User: Which surface does this nanobody cover on its target, a Nudix hydrolase domain-containing protein from a Thermoprotei archaeon?

Target: MTVEERKLVFKGSKISVIVEKISGERGVYEAEIVKHPGAVVILPLKKDKIIMVEQYRPAVEENLLELPAGTLEPGEDPFSCAARELEEETGYKPGKLEILGSFYASPGYSNEKLYAFIAEDLILGERKPEIDEDIRVLEIGEDELLRMIERGEIKDSKTLSTFFLYYMKKMLP

Starting nanobody: EVQLVESGGGLVQAGESLRLSCAASGSPLRYTLVGWYRQPPGKQREGVAAIFPFGFTKYAESVKGRFAISKANAKNTVYLQMNSLRPEDTAVYYCKVFKSSLDYWGQGTQVTVSS

The two are predicted to dock like this:
């Protein structure tokens, strides 16, 4: 596979869109690609509760219940981003922060990569949500969250994926 | 507060079967990750089997095909069916419930397999 041509067709505050002309074994085709700086998603544990957020998502026109998450800033490492985003969105600082893994959001058209973390020993800090974030912070029991997942009430893929990674790491015999 | 009581251990001959029970009180197990662990004489505690909230199961390689973990939500109880027992399966068996940053353990039940 060889990239023959690359054209920037949109540049926004968080994403850009490029079109690439790709020469492959079956001929030349175009790919529409969303470029994203990457993101973190954090599973914050507080005793028997998980700290979650509910926010309006314009792309789907719904309020969604999600794990705290945010976009990497230029030059920012994922650990620093996770600690910063957790505090900004929820008001909690992590006393202990560990990576669970990483995954792509939607590799069919986007290079967005998410780094998933578990945060423990939470410490109260300052909440500073961005102007475009209508966020409510909630404490959800783990059994309640699993019940919601079973019923299909959790729609956010990064939340589902992070919770799955958490379980895979937690119980290995 | 979750409390766990294991039962069903005992002395058996190699090749025989036992079924262990872990009865929980204080919290439903329906949406709970539950594991069985064992501590052989003079060794560290090791994982044996786990059952996920949606019925996925995992087993230690040494027990695959011989042990089966299951859950009865109506009885709030998790079971470990142990078939084709070997002397090396001799251990104190514990159940464990995972609750976010909290873990709950039972007090254990002794299984002794004689040759």
């Amino acid at each position: 596979m060889t990239v023959e041509e690359r054209k920037l067709v949109f540049k926004g505050s968080k994403i850009s869109v490029i079109v690439e002309k790709i020469s492959g074994e079956r001929g030349v085709y175009e790919a529409e690609i969303v470029k994203h700086p990457g993101a973190v998603v954090i599973l914050p544990l507080k005793k028997d509760k998980i700290i979650m957020v509910e926010q309006y998502r314009p792309a789907v026109e719904e309020n969604l219940l999600e794990l705290p998450a945010g976009t990497l800033e230029p030059g920012e490492d994922p650990f620093s981003c996770a600690a910063r985003e957790l505090e900004e969105e929820t008001g909690y600082k992590p006393g202990k922060l560990e990576i669970l893994g990483s995954f792509y959001a939607s590799p069919g058209y986007s290079n967005e990569k998410l780094y998933a973390f578990i945060a423990e020993d939470l410490i109260l800090g300052e909440r500073k949500p961005e102007i475009d974030e209508d966020i409510r912070v909630l404490e959800i029991g783990e059994d309640e969250l699993l019940r919601m997942i079973e019923r299909g009430e959790i729609k956010d893929s990064k939340t589902l994926s992070t919770f799955f990674l958490y379980y895979m790491k937690k119980m290995l015999p | 507060e979750v409390q766990l009581v294991e039962s069903g251990g005992g002395l058996v001959q190699a090749g025989e079967s036992l079924r262990l029970s872990c009865a929980a009180s204080g919290s439903p197990l329906r949406y709970t990750l539950v594991g069985w662990y064992r501590q052989p004489p003079g060794k560290q505690r090791e994982g044996v089997a786990a059952i996920f909230p949606f019925g996925f199961t995992k087993y230690a390689e040494s027990v695959k095909g011989r042990f089966a973990i299951s859950k009865a939500n109506a009885k709030n109880t998790v079971y470990l069916q142990m078939n084709s027992l070997r002397p090396e399966d001799t251990a104190v068996y514990y159940c464990k419930v995972f609750k976010s940053s909290l873990d709950y353990w039972g007090q254990g039940t002794q299984v002794t397999v004689s040759s």

Model: It covers the helical stretches at Glu142–Glu150 and Tyr167–Met171, plus Leu45 and the loop holding Lys47 and Asp48. Numbering is sequential along each chain, with no antibody scheme. Nothing here has been made or assayed, so structures and outcomes are all predictions. Each mutant is compared with the parent sequence, the best design so far.

User: What does p.Phe56Val + p.Ser100Gly do in the nanobody?

Model: It is predicted to be neutral, so the parent stays. Neither residue at CDR2 position 56 holds a steady contact. In CDR3, glycine gives up serine's contact with target Asp48 and its side-chain hydrogen bond to Glu142, but keeps the backbone bond to Glu142.

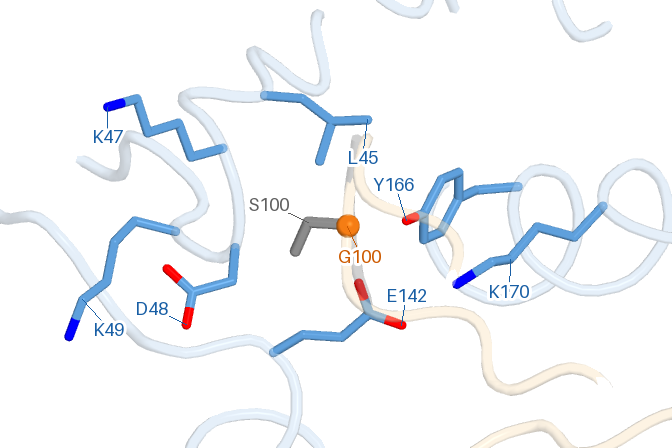
p.Ser100Gly near target Asp48 and Glu142, with the old side chain gray, the new orange and target residues blue. These views use one predicted model apiece and draw its polar contacts as dashes; only those that persist from model to model count as bonds in the text.

User: And p.Leu33His + p.Phe98Asp + p.Lys99Asp?

Model: This ranks lower, with no reliable placement on the target. In the parent, CDR1's Leu33 grazes target Tyr167, while CDR3's Phe98 lies against Lys170 and Met171. Binder Lys99 sits near the target's acidic Asp48, Glu142 and Asp143, which could repel an aspartate.

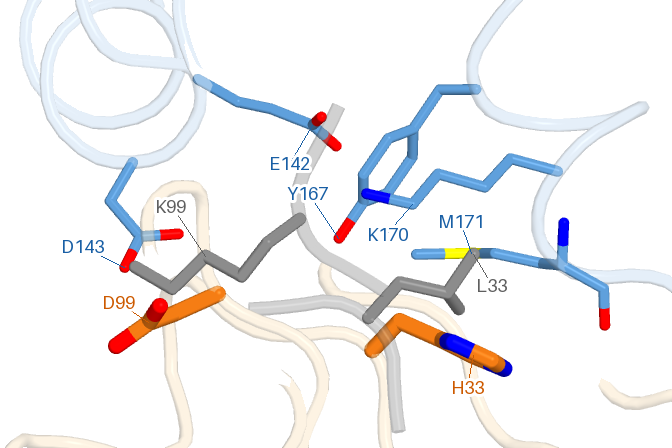
p.Leu33His and p.Lys99Asp with target Glu142, Asp143 and Tyr167.

User: What about p.Arg30Lys + p.Leu33Gln in CDR1?

Model: The pair is predicted to weaken binding, and its pose is uncertain. Lysine retains the charge that lets Arg30 form a salt bridge with target Glu150, while glutamine puts a polar group beside target Tyr167. Their effects cannot be separated here.

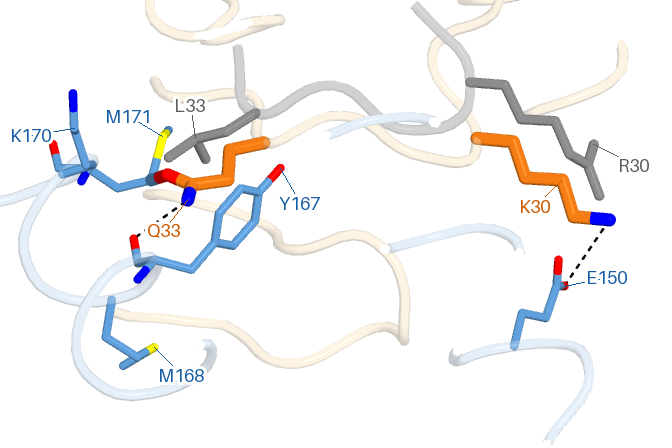
p.Leu33Gln and p.Arg30Lys with target Glu150 and Tyr167.

User: How does p.Phe54Trp + p.Ser101Thr fare?

Model: It is predicted to bind worse and has no dependable pose. CDR2's Phe54 rests on target Leu146, Ile149 and Glu150, while CDR3's Ser101 touches Leu45 and hydrogen-bonds to the Lys47 backbone. Both replacements add bulk, which may crowd either site.

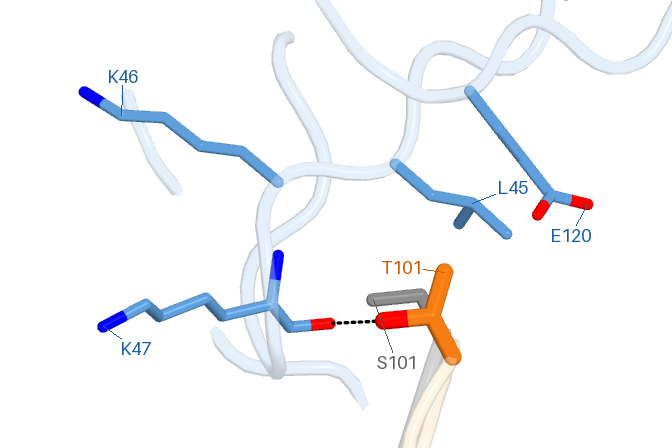
p.Ser101Thr with target Leu45 and Lys47.

User: What happens with p.Arg30Lys + p.Ser100Gly?

Model: It ranks higher and becomes the parent sequence. Lys30 only brushes target Glu150, losing the salt bridge, but the Gly100 backbone now hydrogen-bonds to target Lys170 as well as Glu142. Glycine may let the loop settle closer, although its earlier pairing was neutral and neither edit is isolated.

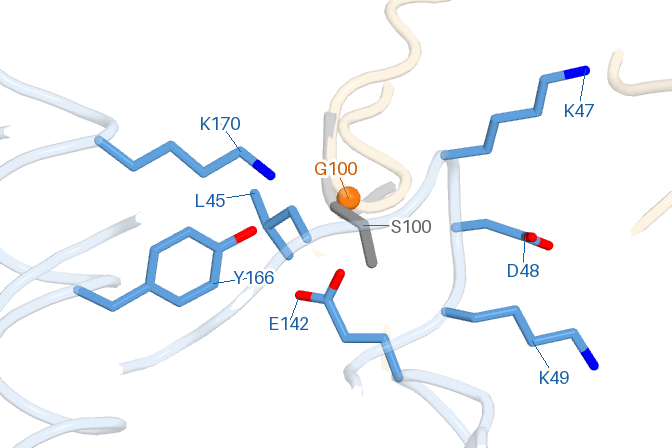
p.Ser100Gly among target Asp48, Glu142 and Lys170.

User: And p.Tyr31Asn + p.Leu33Ile + p.Phe52Ser?

Model: That combination is predicted to be deleterious. CDR1's Tyr31 spans target Asp143, Leu146, Arg147 and Glu150, hydrogen-bonding to the last; the shorter asparagine reaches only Asp143 and Leu146. Ile33 trades target Lys170 for Met171, CDR2's Ser52 loses Tyr167, and binder Phe54 leaves Glu150. Thinner coverage of the helices may explain the drop.

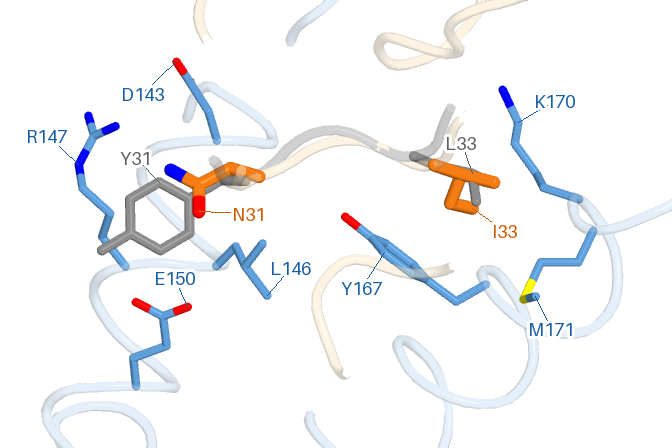
p.Tyr31Asn and p.Leu33Ile with target Leu146, Glu150 and Tyr167.

User: What of p.Gly100Arg + p.Ser101Ile?

Model: Predicted binding is far worse, with no trustworthy pose. The parent's backbone here hydrogen-bonds to target Glu142, Lys170 and Lys47. Such close approaches probably leave little room for large side chains.

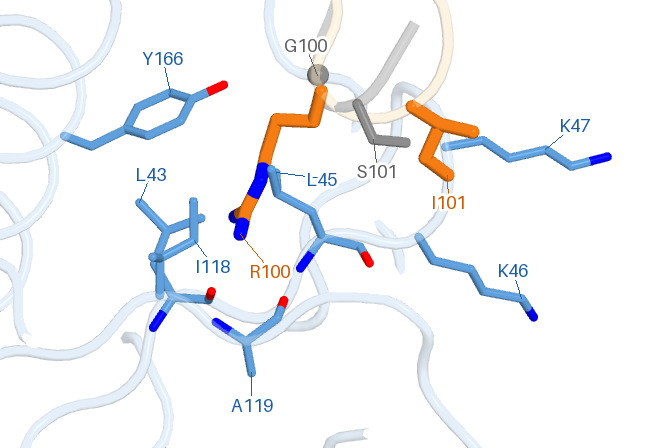
p.Gly100Arg and p.Ser101Ile laid onto the parent's pose, near target Leu45, Lys47 and Tyr166.

User: How about p.Tyr31Trp + p.Lys99Arg?

Model: This mutant ranks far lower and cannot be placed with confidence. Tryptophan lacks the hydroxyl that tyrosine can offer target Glu150, and its larger ring may fit poorly. Arginine keeps lysine's charge near the target's acidic residues, but changes its shape.

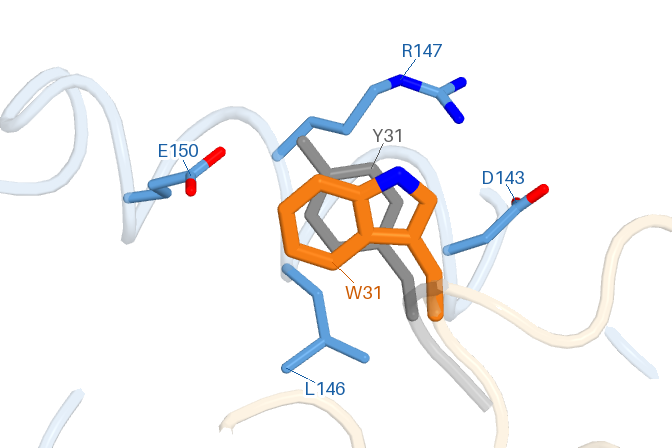
p.Tyr31Trp with target Asp143, Leu146, Arg147 and Glu150.

User: And p.Phe98Val + p.Lys99Met?

Model: These edits are predicted to weaken binding greatly, leaving the pose unresolved. Valine may be too short to replace the ring against target Lys170, and methionine removes a positive charge near target Glu142 and Asp143.

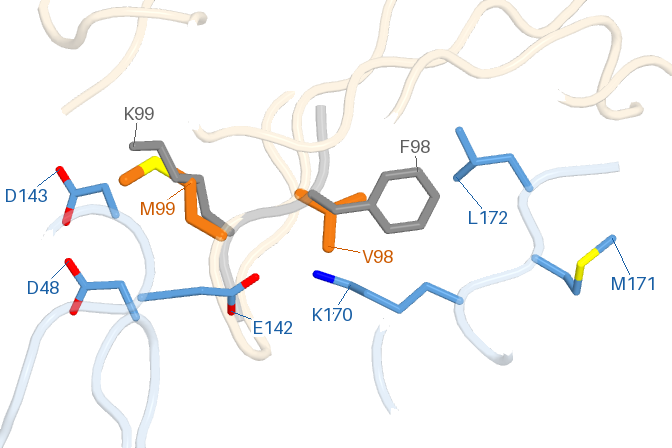
p.Lys99Met and p.Phe98Val with target Glu142, Asp143 and Lys170.

User: What does p.Pro28Asn + p.Phe52Ala do?

Model: It is predicted to strengthen binding, and both edits enter the parent. CDR1 position 28 has no lasting contact either way. Ala52 keeps target Met171 but loses Tyr167, and binder Lys30 gains a salt bridge with Glu150. Removing the ring or the rigid proline may let the loops reseat.

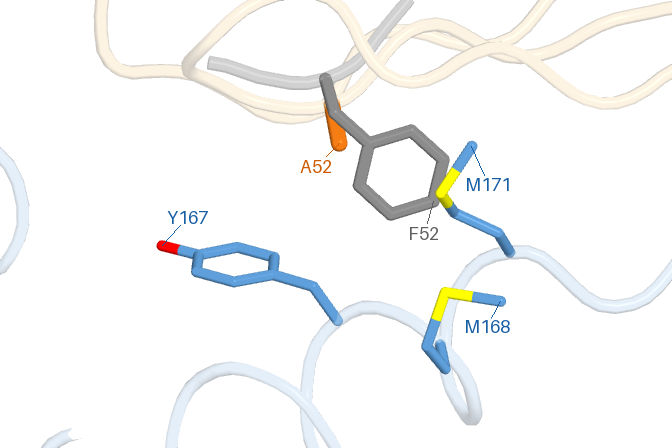
p.Phe52Ala with target Tyr167, Met168 and Met171.

User: How does p.Ala52Trp + p.Gly100Ala compare?

Model: It ranks much lower. Trp52 adds contact with target Tyr167, including a hydrogen bond to its backbone, but binder Leu33 loses that residue. Ala100 touches target Asp48 and keeps the backbone bond to Glu142, while dropping the one to Lys170. The added bulk may displace better interactions.

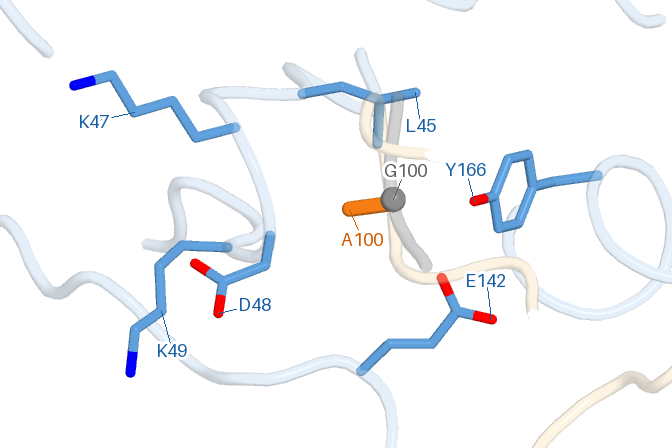
p.Gly100Ala with target Asp48 and Glu142.

User: And p.Tyr31Gln + p.Ala52Tyr?

Model: The mutant is predicted to bind far worse, and no clear pose emerges. Glutamine can hydrogen-bond but has no ring to lay across target Leu146 and Arg147. Tyr52 brings bulk back beside target Met171, and either change could be responsible.

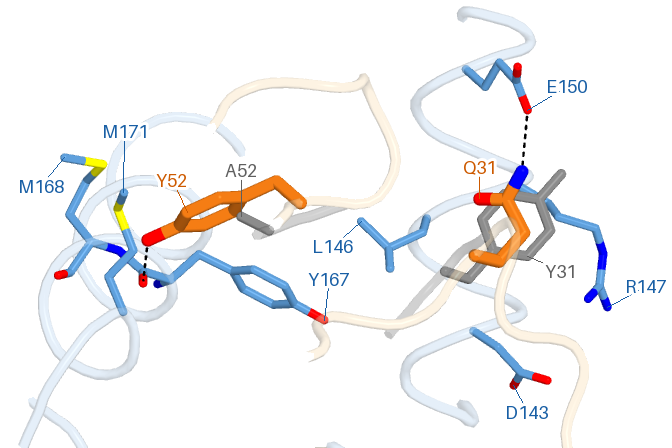
p.Tyr31Gln and p.Ala52Tyr with target Leu146, Glu150 and Met171.

User: What about p.Tyr31Glu + p.Phe54Ile?

Model: Together they are predicted to be strongly deleterious, with the placement in doubt. Glutamate would bring negative charge near target Asp143 and Glu150, and isoleucine removes the flat ring lying against target Leu146 and Glu150.

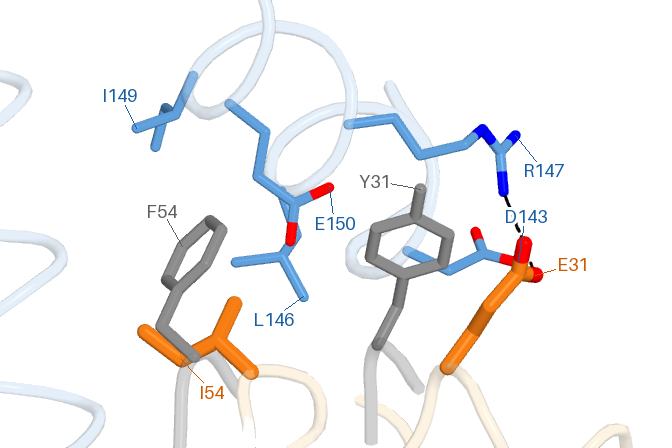
p.Tyr31Glu and p.Phe54Ile with target Asp143, Leu146 and Glu150.

User: And p.Tyr31Arg + p.Leu33Phe + p.Ile51Val?

Model: This ranks far below the parent, without a credible pose. Arginine could suit the target's acids, but would also neighbor its Arg147. Phenylalanine may overfill Leu33's place against target Tyr167, Lys170 and Met171, while CDR2's Ile51 only skims Met171. Every mutant replacing Tyr31 has ranked lower, though always with other edits.

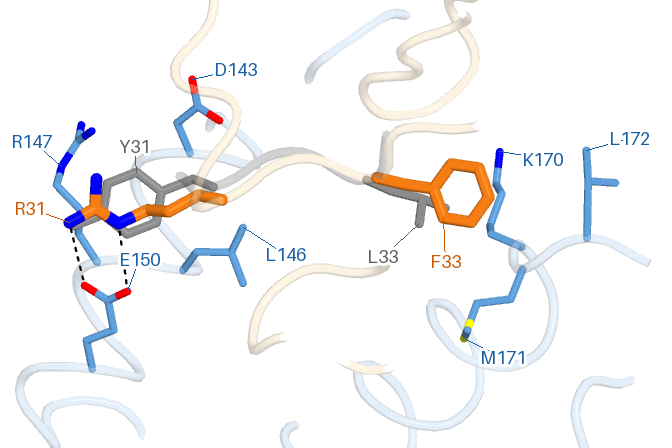
p.Tyr31Arg and p.Leu33Phe with target Arg147, Glu150 and Met171.

User: How does p.Phe54Ile + p.Leu102Phe do?

Model: It is predicted to bind worse. Ile54 loses hold of target Leu146 and Glu150, while CDR3's Phe102 touches Lys47 as leucine does. The binder's Lys30 loses its salt bridge and its Ser101 leaves target Leu45. New contacts from binder Tyr37 to Pro173 and binder Phe56 to Met171 apparently do not compensate.

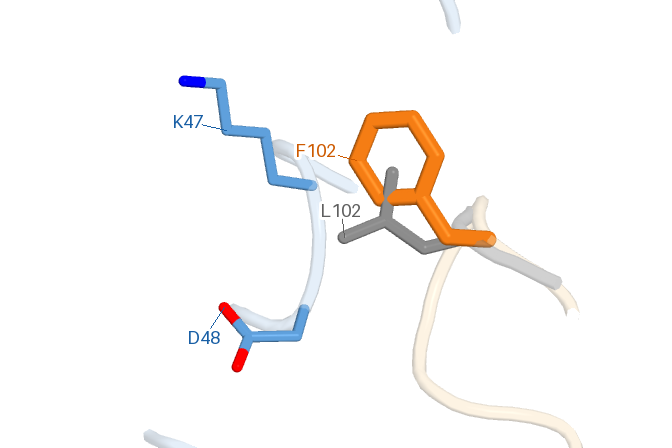
p.Leu102Phe with target Lys47 and Asp48.

User: What about p.Thr32Ser + p.Phe56Ala + p.Leu102Arg?

Model: The ranking is about level, so the parent stays. CDR1 position 32 makes no steady contact either way, Ala56 loses target Phe164, and Arg102 leaves Lys47. Binder Phe98 gains target Tyr166, Lys99 forms a salt bridge with Asp143, and Ser101 hydrogen-bonds to Glu120. These gains may be offset as binder Ala52, Gly100 and Ser101 lose Met171, Lys170 and Leu45, respectively.

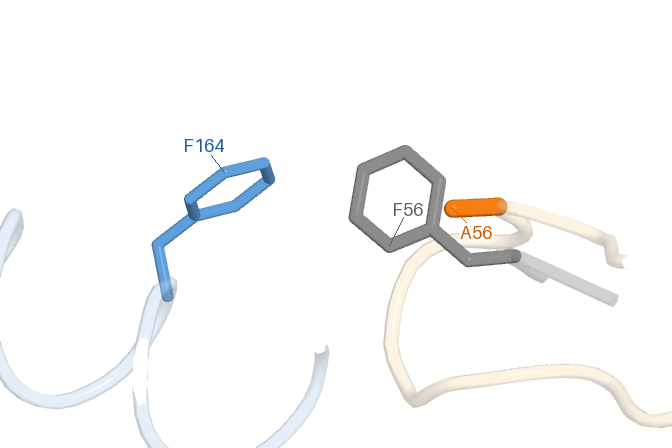
p.Phe56Ala with target Phe164.

User: And p.Thr32Ser + p.Ser101Gly + p.Leu102Arg?

Model: This is predicted to be beneficial and becomes the parent. Gly101 gives up the hydrogen bonds to target Lys47, Arg102 also leaves Lys47, and binder Gly100 loses its bond to Lys170. Again, binder Phe98 gains target Tyr166 and Lys99 pairs with Asp143. The advantage over the previous mutant could come from keeping Phe56, from glycine's flexibility, or both.

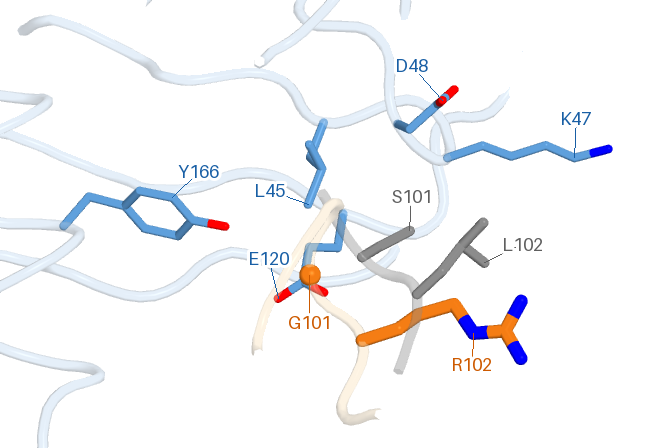
p.Ser101Gly and p.Leu102Arg with target Leu45, Lys47 and Tyr166.

User: Which design is best overall?

Model: That last mutant, which ranks far above the start and has a confidently predicted interface. It carries p.Pro28Asn + p.Arg30Lys + p.Thr32Ser + p.Phe52Ala + p.Ser100Gly + p.Ser101Gly + p.Leu102Arg.

Final nanobody: EVQLVESGGGLVQAGESLRLSCAASGSNLKYSLVGWYRQPPGKQREGVAAIAPFGFTKYAESVKGRFAISKANAKNTVYLQMNSLRPEDTAVYYCKVFKGGRDYWGQGTQVTVSS

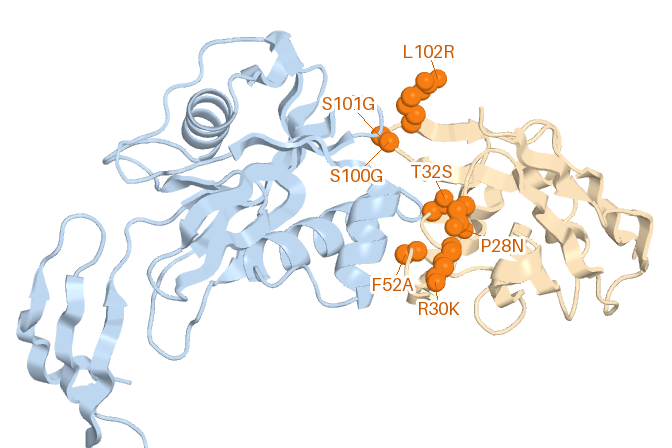
The final complex, target pale blue and binder pale orange, with side chains that differ from the start as orange spheres.

User: What does this target want from a binder?

Model: The predictions favor binder Tyr31 and Phe54 against the target's Leu146 helix, with Tyr31 hydrogen-bonding to Glu150. Lysines at binder positions 30 and 99 pair with target Glu150 and Asp143. Nonpolar binder residues Leu33, Pro53, Phe56 and Phe98 cover target Tyr166–Met171, while Tyr37, Ala50 and Lys58 reach target Leu172. Small residues are favored at binder positions 52, 100 and 101, with the Gly100 backbone bonding to target Glu142. Contact with target Lys47 appears dispensable.

The predictions disfavor replacing Tyr31, Leu33, Phe54, Phe98 or Lys99, adding bulk at 100 or 101, and placing acids near the target's own. Because every mutant combines edits, each single-position preference remains an inference.